# Designing a minibinder against a FecR C-terminal domain

The binder covers an exposed strand edge and a neighboring, largely nonpolar patch at the end of a helix on its target, a bacterial FecR C-terminal domain-containing protein.

Target sequence: MEYISWKDGYMQLNKATLTDVLKKIGRYYNIEFNYDAALNLQDQTCSGKLFLSDNLNDVLESFSKMTFLEYITMNDGVIYIDRPGKL

Starting binder, 63 residues: STKIESFADFILKKAKKEGELKEPITDEIIEKAMAVVAEYLAKNPGDYDTDFYSSQILAALKQ

The two are predicted to dock like this:
């Protein structure tokens, strides 16, 4: 069973697809993500607690540590996602 | 690999915070955790279940 539920201070991830997690983060913080469809993030999942805070960089760093993805924030405010060593 | 080490370190810190790991995170413990991560990453590609990984790592540390 795949789902994301909101708890006091964190998102509980239960085999949530990486695309769904990024969509939820993007909606919550009002940010956009950019990544190549070839990464097949919709076929990859993560489970665990993703702690939220007023600091977006802490959330993105935690997401990055829970997965095998890296990110970089561009000057336009868009967050680019890729595999390690590609950004 | 830095990313395998980073993931193993994240899992070990989670285990300590939750009271499942009592020992300090030594280089030996990190190396064992990295080996577990590498094994199960190959067996379960794209499934990043942090509770599963912590269970497997903790079991390996008891050997």
């Amino acid at each position: 069973m795949e789902y994301i539920s909101w708890k006091d201070g964190y998102m509980q991830l239960n085999k949530a697809t990486l695309t769904d997690v990024l969509k939820k983060i993007g909606r919550y913080y009002n940010i956009e993500f950019n990544y190549d469809a070839a990464l097949n993030l919709q076929d990859q999942t993560c489970s665990g607690k993703l702690f939220l805070s007023d600091n977006l960089n802490d959330v993105l760093e935690s997401f990055s540590k829970m997965t095998f993805l890296e990110y970089i924030t561009m000057n336009d405010g868009v967050i680019y996602i890729d595999r390690p060593g590609k950004l | 690999s830095t990313k395998i080490e980073s993931f193993a370190d994240f899992i070990l810190k989670k285990a300590k915070k939750e009271g499942e790991l009592k020992e300090p995170i030594t280089d030996e413990i990190i190396e064992k955790a990295m080996a577990v991560v590498a094994e199960y990453l190959a067996k379960n590609p794209g499934d990043y279940d942090t509770d599963f990984y912590s269970s497997q790592i903790l079991a390996a540390l008891k050997q």

Along the strand edge, binder Gly46, Tyr48 and Thr50 form backbone hydrogen bonds with target Thr45 and Ser47. On the patch, binder Ile4, Phe7, Phe10 and Leu41 gather around target Lys65, Met66 and Phe68. All structures and outcomes here are predictions rather than measurements, and real binding may differ.

Each variant is made from the best binder so far, called the reference, and compared with it. Substitutions carry forward only when a variant becomes the new reference.

## Aspartate 47 to asparagine and aspartate 49 to glutamate

Binder Asp47 forms a salt bridge with target Lys15, and binder Asp49 rests against target Ser47. What follows from neutralizing the first and lengthening the second?

Result: The variant underperforms by a wide margin in silico, with no reliable placement on the target. Losing the salt bridge may contribute, but the two substitutions are not separated here.

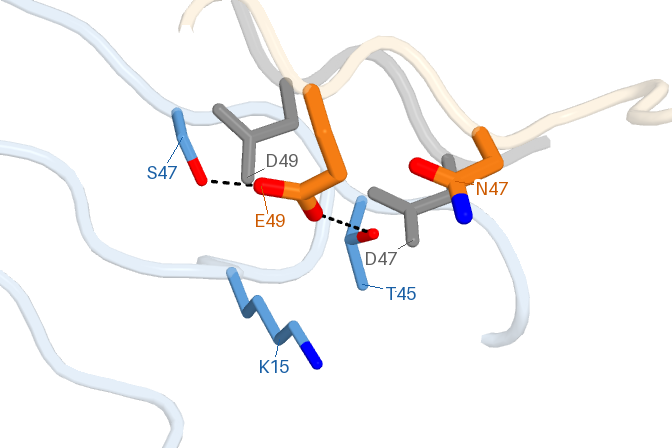
Aspartate 47 to asparagine and aspartate 49 to glutamate, with old side chains gray, new ones orange, and target Lys15, Thr45 and Ser47 blue. These views use one predicted model apiece and draw its polar contacts as dashes; the text counts only contacts that most of the models share.

## Phenylalanine 7 to leucine and aspartate 47 to threonine

Binder Phe7 lies against target Met66 and Phe68, while binder Asp47 pairs with target Lys15. How do a smaller leucine and an uncharged threonine fare?

Result: The pair is computed to be strongly unfavorable, and the bound arrangement becomes uncertain. Reduced nonpolar coverage, the missing charge or both could be responsible.

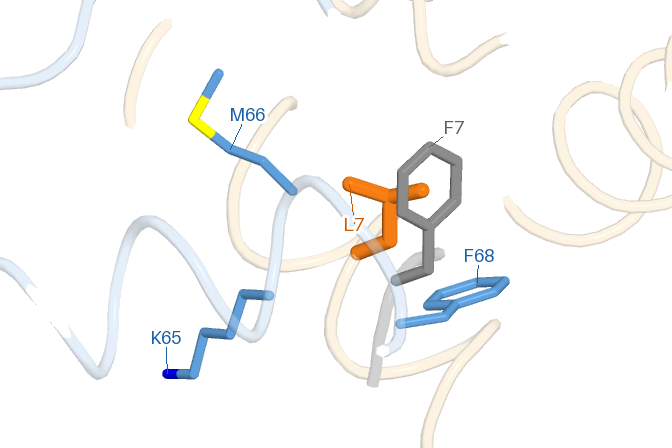
Phenylalanine 7 to leucine beside target Lys65, Met66 and Phe68.

## Tyrosine 48 to aspartate

Besides pairing through its backbone, binder Tyr48 hydrogen-bonds to target Gln44 and contacts target Cys46, Thr67 and Phe68. What does aspartate do here?

Result: It underperforms severely in silico, leaving no trustworthy pose. The ring spans the target's strand and nonpolar patch, a space that a short, charged side chain probably cannot fill.

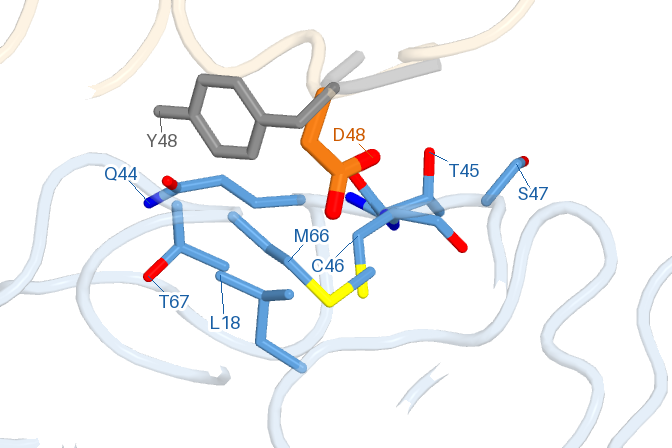
Tyrosine 48 to aspartate, overlaid on the reference pose, near target Gln44, Cys46 and Thr67.

## Tyrosine 48 to aspartate and aspartate 49 to glutamate

Binder Tyr48 reaches from target Cys46 to Phe68, and binder Asp49 touches target Ser47. What if aspartate at 48 comes with glutamate at 49?

Result: This combination is also computed to be highly unfavorable, with no dependable pose. Glutamate does not make up for replacing the tyrosine.

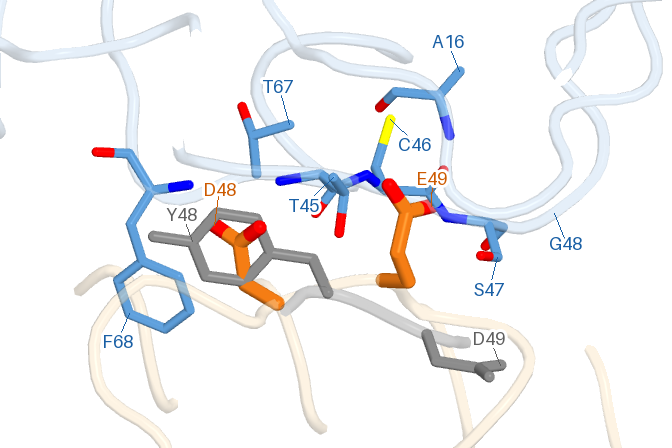
Tyrosine 48 to aspartate and aspartate 49 to glutamate, overlaid on the reference pose, near target Cys46, Ser47 and Phe68.

## Aspartate 49 to glutamate

Binder Asp49 sits in the pairing strand against target Ser47. Does glutamate alone, with the same charge and one more methylene, make a difference?

Result: The variant greatly underperforms in silico and cannot be placed with confidence. This position seems sensitive to side-chain length, although the modest original contact does not explain so large an effect.

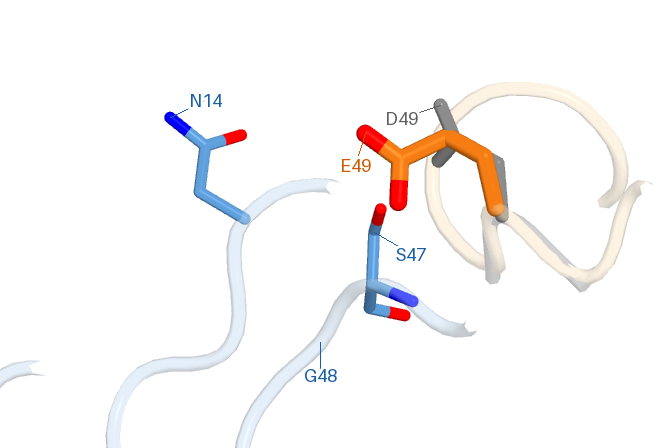
Aspartate 49 to glutamate, overlaid on the reference pose, near target Asn14, Ser47 and Gly48.

## Lysine 14 to tyrosine and lysine 17 to alanine

Neither lysine, both in the binder's first helix, makes a lasting target contact. What happens with tyrosine at 14 and alanine at 17?

Result: The variant outperforms in silico and becomes the reference. Binder Tyr14 lies against target Lys49 and hydrogen-bonds to its backbone, while binder Glu18 gains a salt bridge to that lysine. Binder Lys3 loses its hydrogen bonds to target Ser64 and Leu69. The wider interface and reduced positive charge near a target lysine may both help, though neither substitution is tested alone.

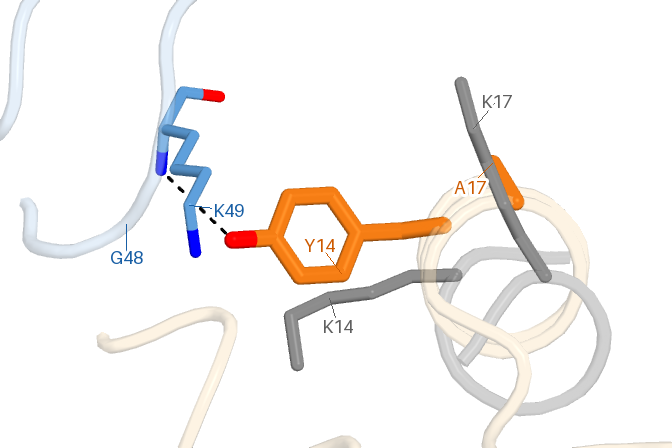
Lysine 14 to tyrosine and lysine 17 to alanine, with target Gly48 and Lys49.

## Isoleucine 4 to valine and phenylalanine 7 to tyrosine

Binder Ile4 now only grazes target Phe68, and binder Phe7 covers target Met66 and Phe68. What comes of trimming the first and adding a hydroxyl to the second?

Result: Together they are computed to be very unfavorable. Binder Val4 has no stable contact, Tyr7 touches target Lys65, Met66 and Phe68, and binder Tyr48 gains contact with target Met66. Burying a hydroxyl may be costly, but the shorter valine could also matter.

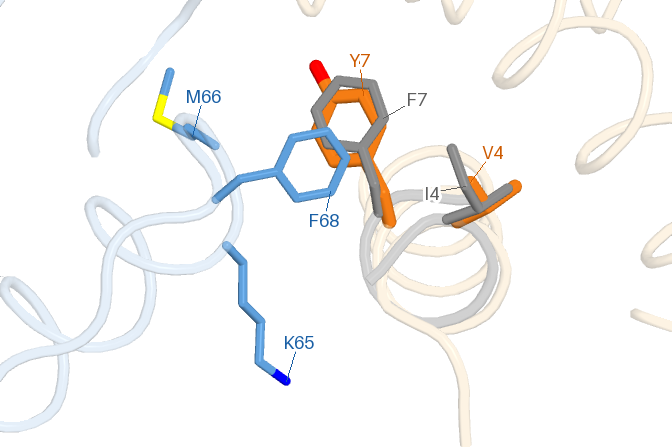
Isoleucine 4 to valine and phenylalanine 7 to tyrosine, with target Lys65, Met66 and Phe68.

## Phenylalanine 10 to glutamine

Binder Phe10, in the first helix, leans on target Lys65 and Met66. How does polar glutamine compare?

Result: It underperforms heavily in silico, and no convincing complex emerges. An amide is probably a poor substitute for a ring against methionine and the hydrocarbon stem of lysine.

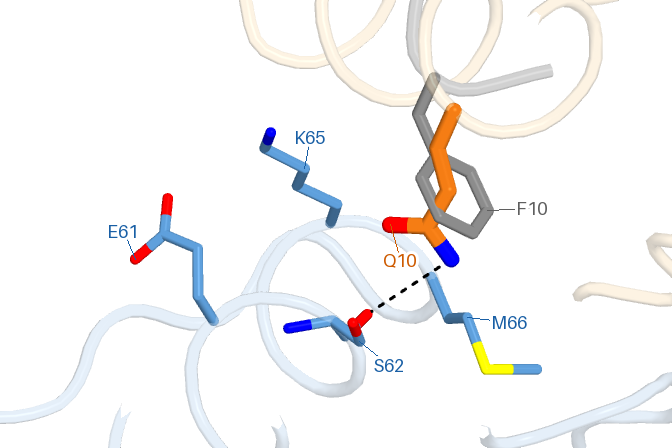
Phenylalanine 10 to glutamine near target Glu61, Ser62, Lys65 and Met66.

## Leucine 41 to methionine and aspartate 49 to glutamate

Leu41, in the binder's second helix, meets target Phe68, and binder Asp49 meets target Ser47. What do the longer methionine and glutamate bring?

Result: The pair is computed to be markedly unfavorable, with the pose unresolved. Glutamate 49 did this alone earlier, so little can be concluded about methionine.

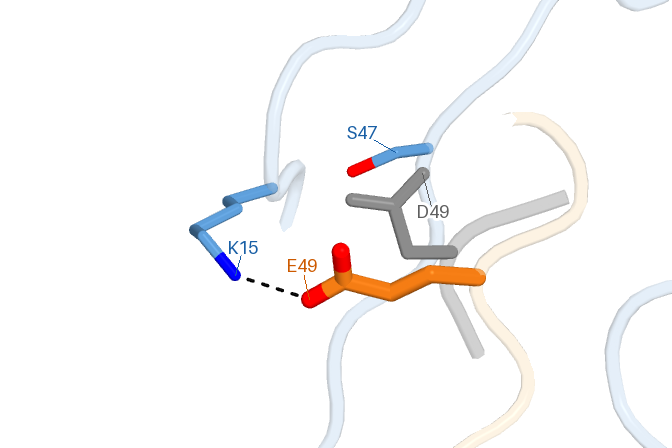
Aspartate 49 to glutamate near target Lys15 and Ser47.

## Threonine 50 to alanine

Thr50, in the binder's third helix, pairs backbone to backbone with target Ser47 and makes a further hydrogen bond to that residue's backbone. What is the effect of alanine, which lacks a hydroxyl?

Result: Alanine outperforms threonine in silico and joins the reference. Only the backbone pairing remains. Alanine's preference for helices or an easier fit beside the strand may outweigh the lost bond; the contacts alone do not explain the gain.

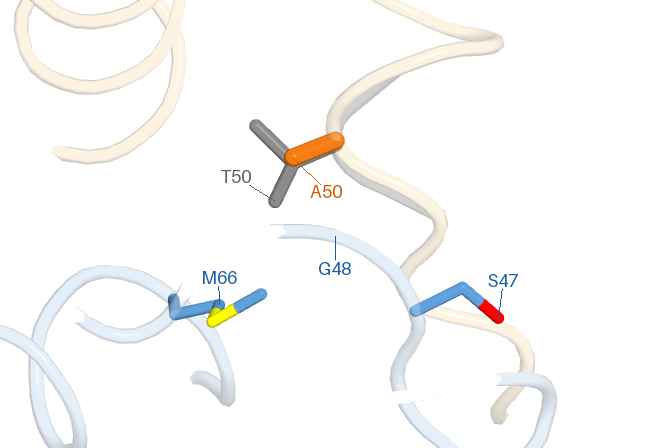
Threonine 50 to alanine near target Ser47, Gly48 and Met66.

## Phenylalanine 10 to lysine

Binder Phe10 covers target Lys65 and Met66. How does lysine, a flexible chain with a charged tip, fare there?

Result: It is computed to be strongly unfavorable. In a shifted pose, binder Lys10 touches target Ser64 and Lys65 and hydrogen-bonds to target Ser64, Thr67, Phe68 and Leu69, mostly through their backbones. Among other rearrangements, binder Phe7 leaves target Met66 and binder Tyr14 loses its packing against target Lys49. As with glutamine, polar groups apparently cannot replace the ring.

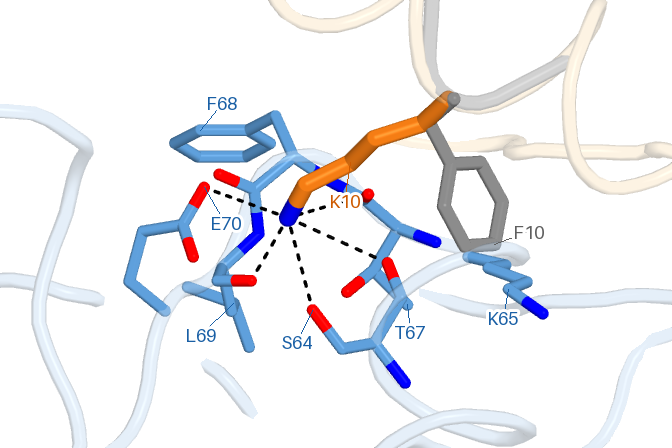
Phenylalanine 10 to lysine, with the old binder overlaid on the new pose, near target Ser64, Lys65, Thr67, Phe68 and Leu69.

## Lysine 3 to arginine

Binder Lys3 lies along target Phe68 and Pro84. Does arginine change anything?

Result: The substitution is computed to be about neutral and is not kept. Arginine touches the same residues, suggesting that either long side chain serves.

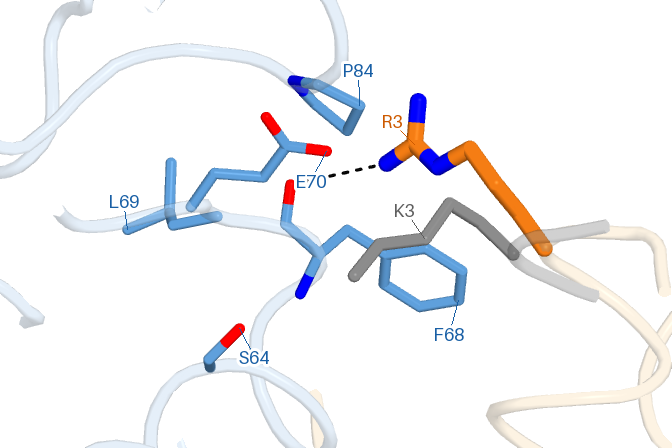
Lysine 3 to arginine near target Ser64, Phe68 and Pro84.

## Leucine 41 to valine

Binder Leu41 sits against target Phe68. What happens with the shorter valine?

Result: Valine underperforms in silico, although it still reaches target Phe68. It may fit less snugly, and its branching near the backbone generally suits helices less well.

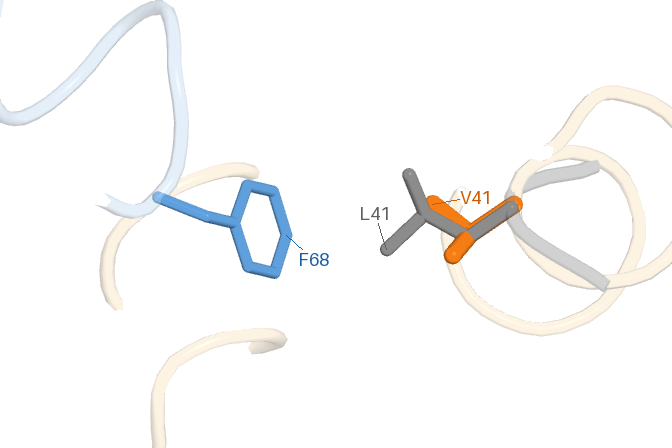
Leucine 41 to valine beside target Phe68.

## Threonine 2 to glutamate

Thr2 lies at the start of the binder's first helix, without a consistent target contact. Does a negative charge matter here?

Result: The variant roughly matches the reference in silico and is set aside. Glutamate also makes no lasting contact, which likely explains the indifference.

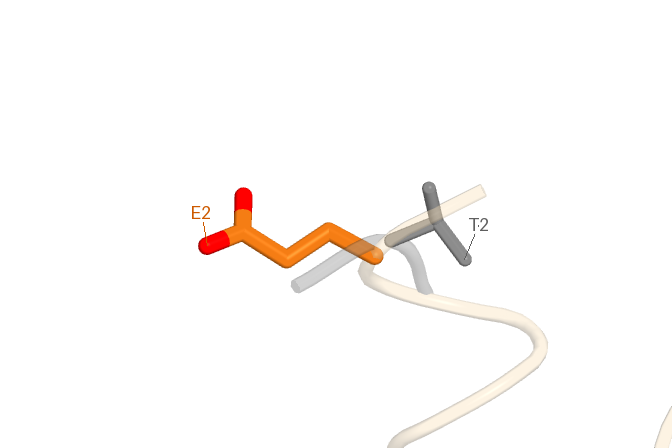
Threonine 2 to glutamate, with no target residue close enough to show.

## Lysine 3 to arginine and glutamate 20 to lysine

Binder Lys3 touches target Phe68 and Pro84, whereas binder Glu20 sits in a loop off the interface. How does arginine at 3 combine with a charge reversal at 20?

Result: Computed performance is essentially unchanged, so the reference stays. Arg3 keeps those contacts and Lys20 makes none. Binder Glu18 loses its packing against target Lys49, apparently at little cost.

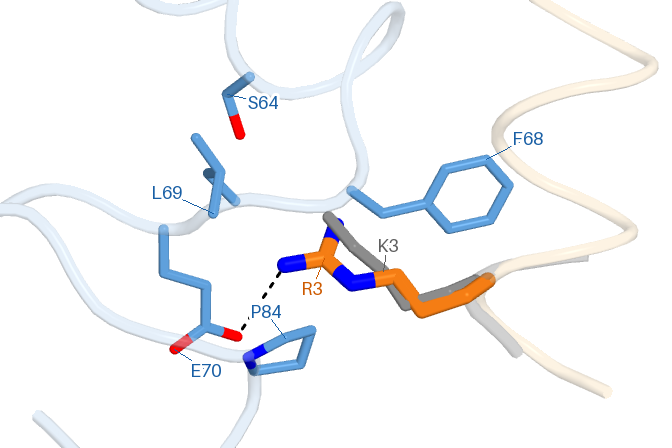
Lysine 3 to arginine with target Phe68, Glu70 and Pro84.

## Aspartate 49 to asparagine and aspartate 51 to glutamate

Binder Asp49 contacts target Ser47, and binder Asp51 brushes target Ser47 and Gly48. What if the first loses its charge and the second grows longer?

Result: The pair is computed to be unfavorable. Asn49 keeps its contact, and Glu51 only skims target Gln12, Ser47 and Gly48. Charge at 49 or length at 51 may matter, but these similar contacts cannot say which.

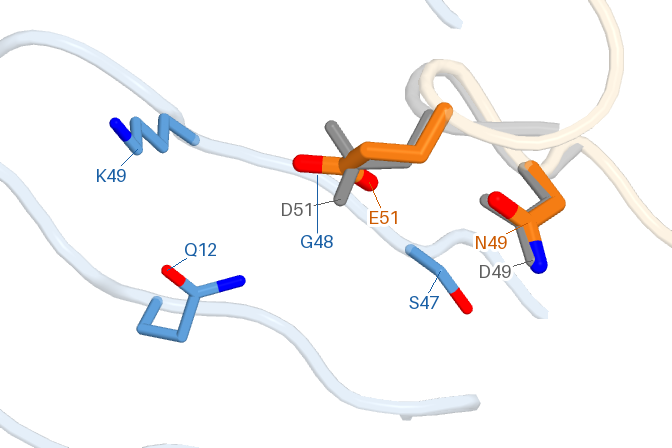
Aspartate 49 to asparagine and aspartate 51 to glutamate near target Gln12, Ser47 and Gly48.

## Lysine 13 to glutamate and tyrosine 48 to phenylalanine

Binder Lys13 has no regular target partner, while binder Tyr48 hydrogen-bonds to target Gln44 and contacts target Cys46, Thr67 and Phe68. What follows from reversing the lysine's charge and removing the tyrosine's hydroxyl?

Result: The variant is about level with the reference in silico and is not adopted. Phe48 loses the Gln44 bond but retains the packing and backbone pairing, and binder Tyr14 gains contact with target Phe51. Set beside the aspartate variant at 48, this suggests that the ring matters more than its hydroxyl.

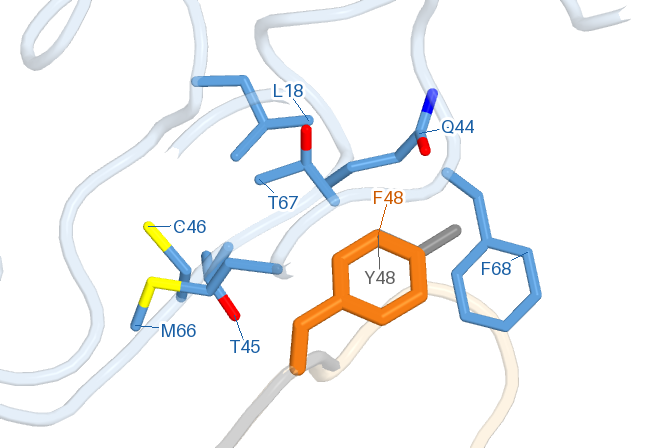
Tyrosine 48 to phenylalanine near target Gln44, Cys46, Thr67 and Phe68.

## Glutamate 20 to lysine and isoleucine 30 to leucine

Neither binder Glu20, in a loop, nor Ile30, in the second helix, holds a target contact. How do lysine and leucine fare in their places?

Result: This variant outperforms in silico and becomes the reference. Both residues stay off the interface, while binder Tyr14 gains contact with target Phe51 and binder Glu18 loses packing against target Lys49. Each shift also appeared in a neutral variant, so the contacts leave the gain unexplained. Leucine might stabilize the helix, but it is not tested alone.

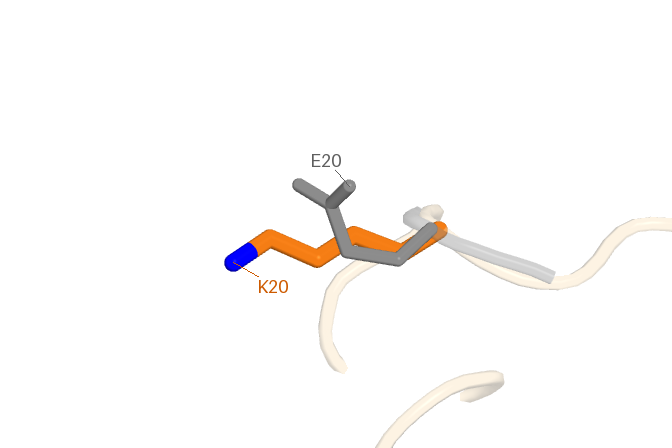
Glutamate 20 to lysine, with no target residue close enough to show.

## Tyrosine 14 to glutamate

Binder Tyr14 rests on target Lys49 and Phe51 and hydrogen-bonds to the lysine's backbone. What does an acidic side chain do beside this lysine?

Result: Glutamate is computed to be highly unfavorable. It forms no salt bridge and merely grazes target Phe51. Binder Phe10 loses a contact with target Ser62, while binder Lys3 regains its hydrogen bonds to target Ser64 and Leu69. Tyrosine's reach and broad ring probably suit this site better than a complementary charge.

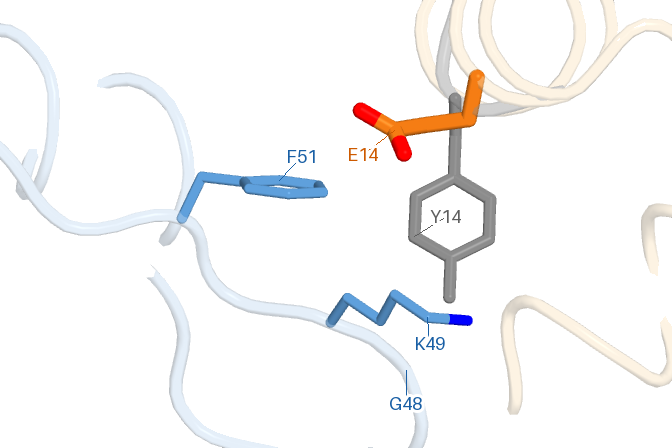
Tyrosine 14 to glutamate near target Gly48, Lys49 and Phe51.

## The final design and what the target favors

The best design carries lysine 14 to tyrosine, lysine 17 to alanine, glutamate 20 to lysine, isoleucine 30 to leucine and threonine 50 to alanine. It far outperforms the starting binder in silico, and its interface is predicted with confidence.

Final sequence: STKIESFADFILKYAKAEGKLKEPITDEILEKAMAVVAEYLAKNPGDYDADFYSSQILAALKQ

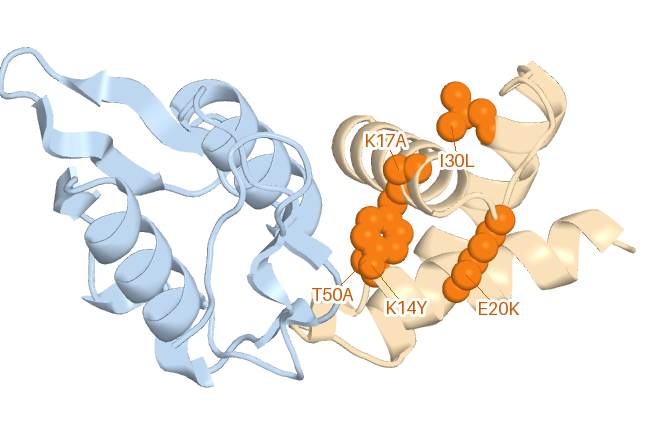
The final complex, with the target pale blue, the binder pale orange and side chains that differ from the start as orange spheres.

The predictions favor a binder that pairs its backbone with target Thr45 and Ser47, here through binder Gly46, Tyr48 and Ala50. In this binder segment they prefer an aromatic ring at 48, aspartate at 49 and alanine over threonine at 50.

Over target Lys65, Met66 and Phe68, they favor nonpolar coverage from binder Phe7, Phe10 and Leu41, with lysine or arginine at 3 along the rim. At target Lys49 and Phe51, they favor binder Tyr14, accompanied by a salt bridge from binder Glu18 to that lysine.

The binder substitutions to avoid, by these predictions, are glutamine or lysine at 10, glutamate at 14 or 49, valine at 41 and aspartate at 48. Changes at 4, 7, 47 and 51 deserve caution, though they appear only in pairs. Overall, aromatic coverage and backbone pairing seem to count for more on this surface than additional side-chain hydrogen bonds.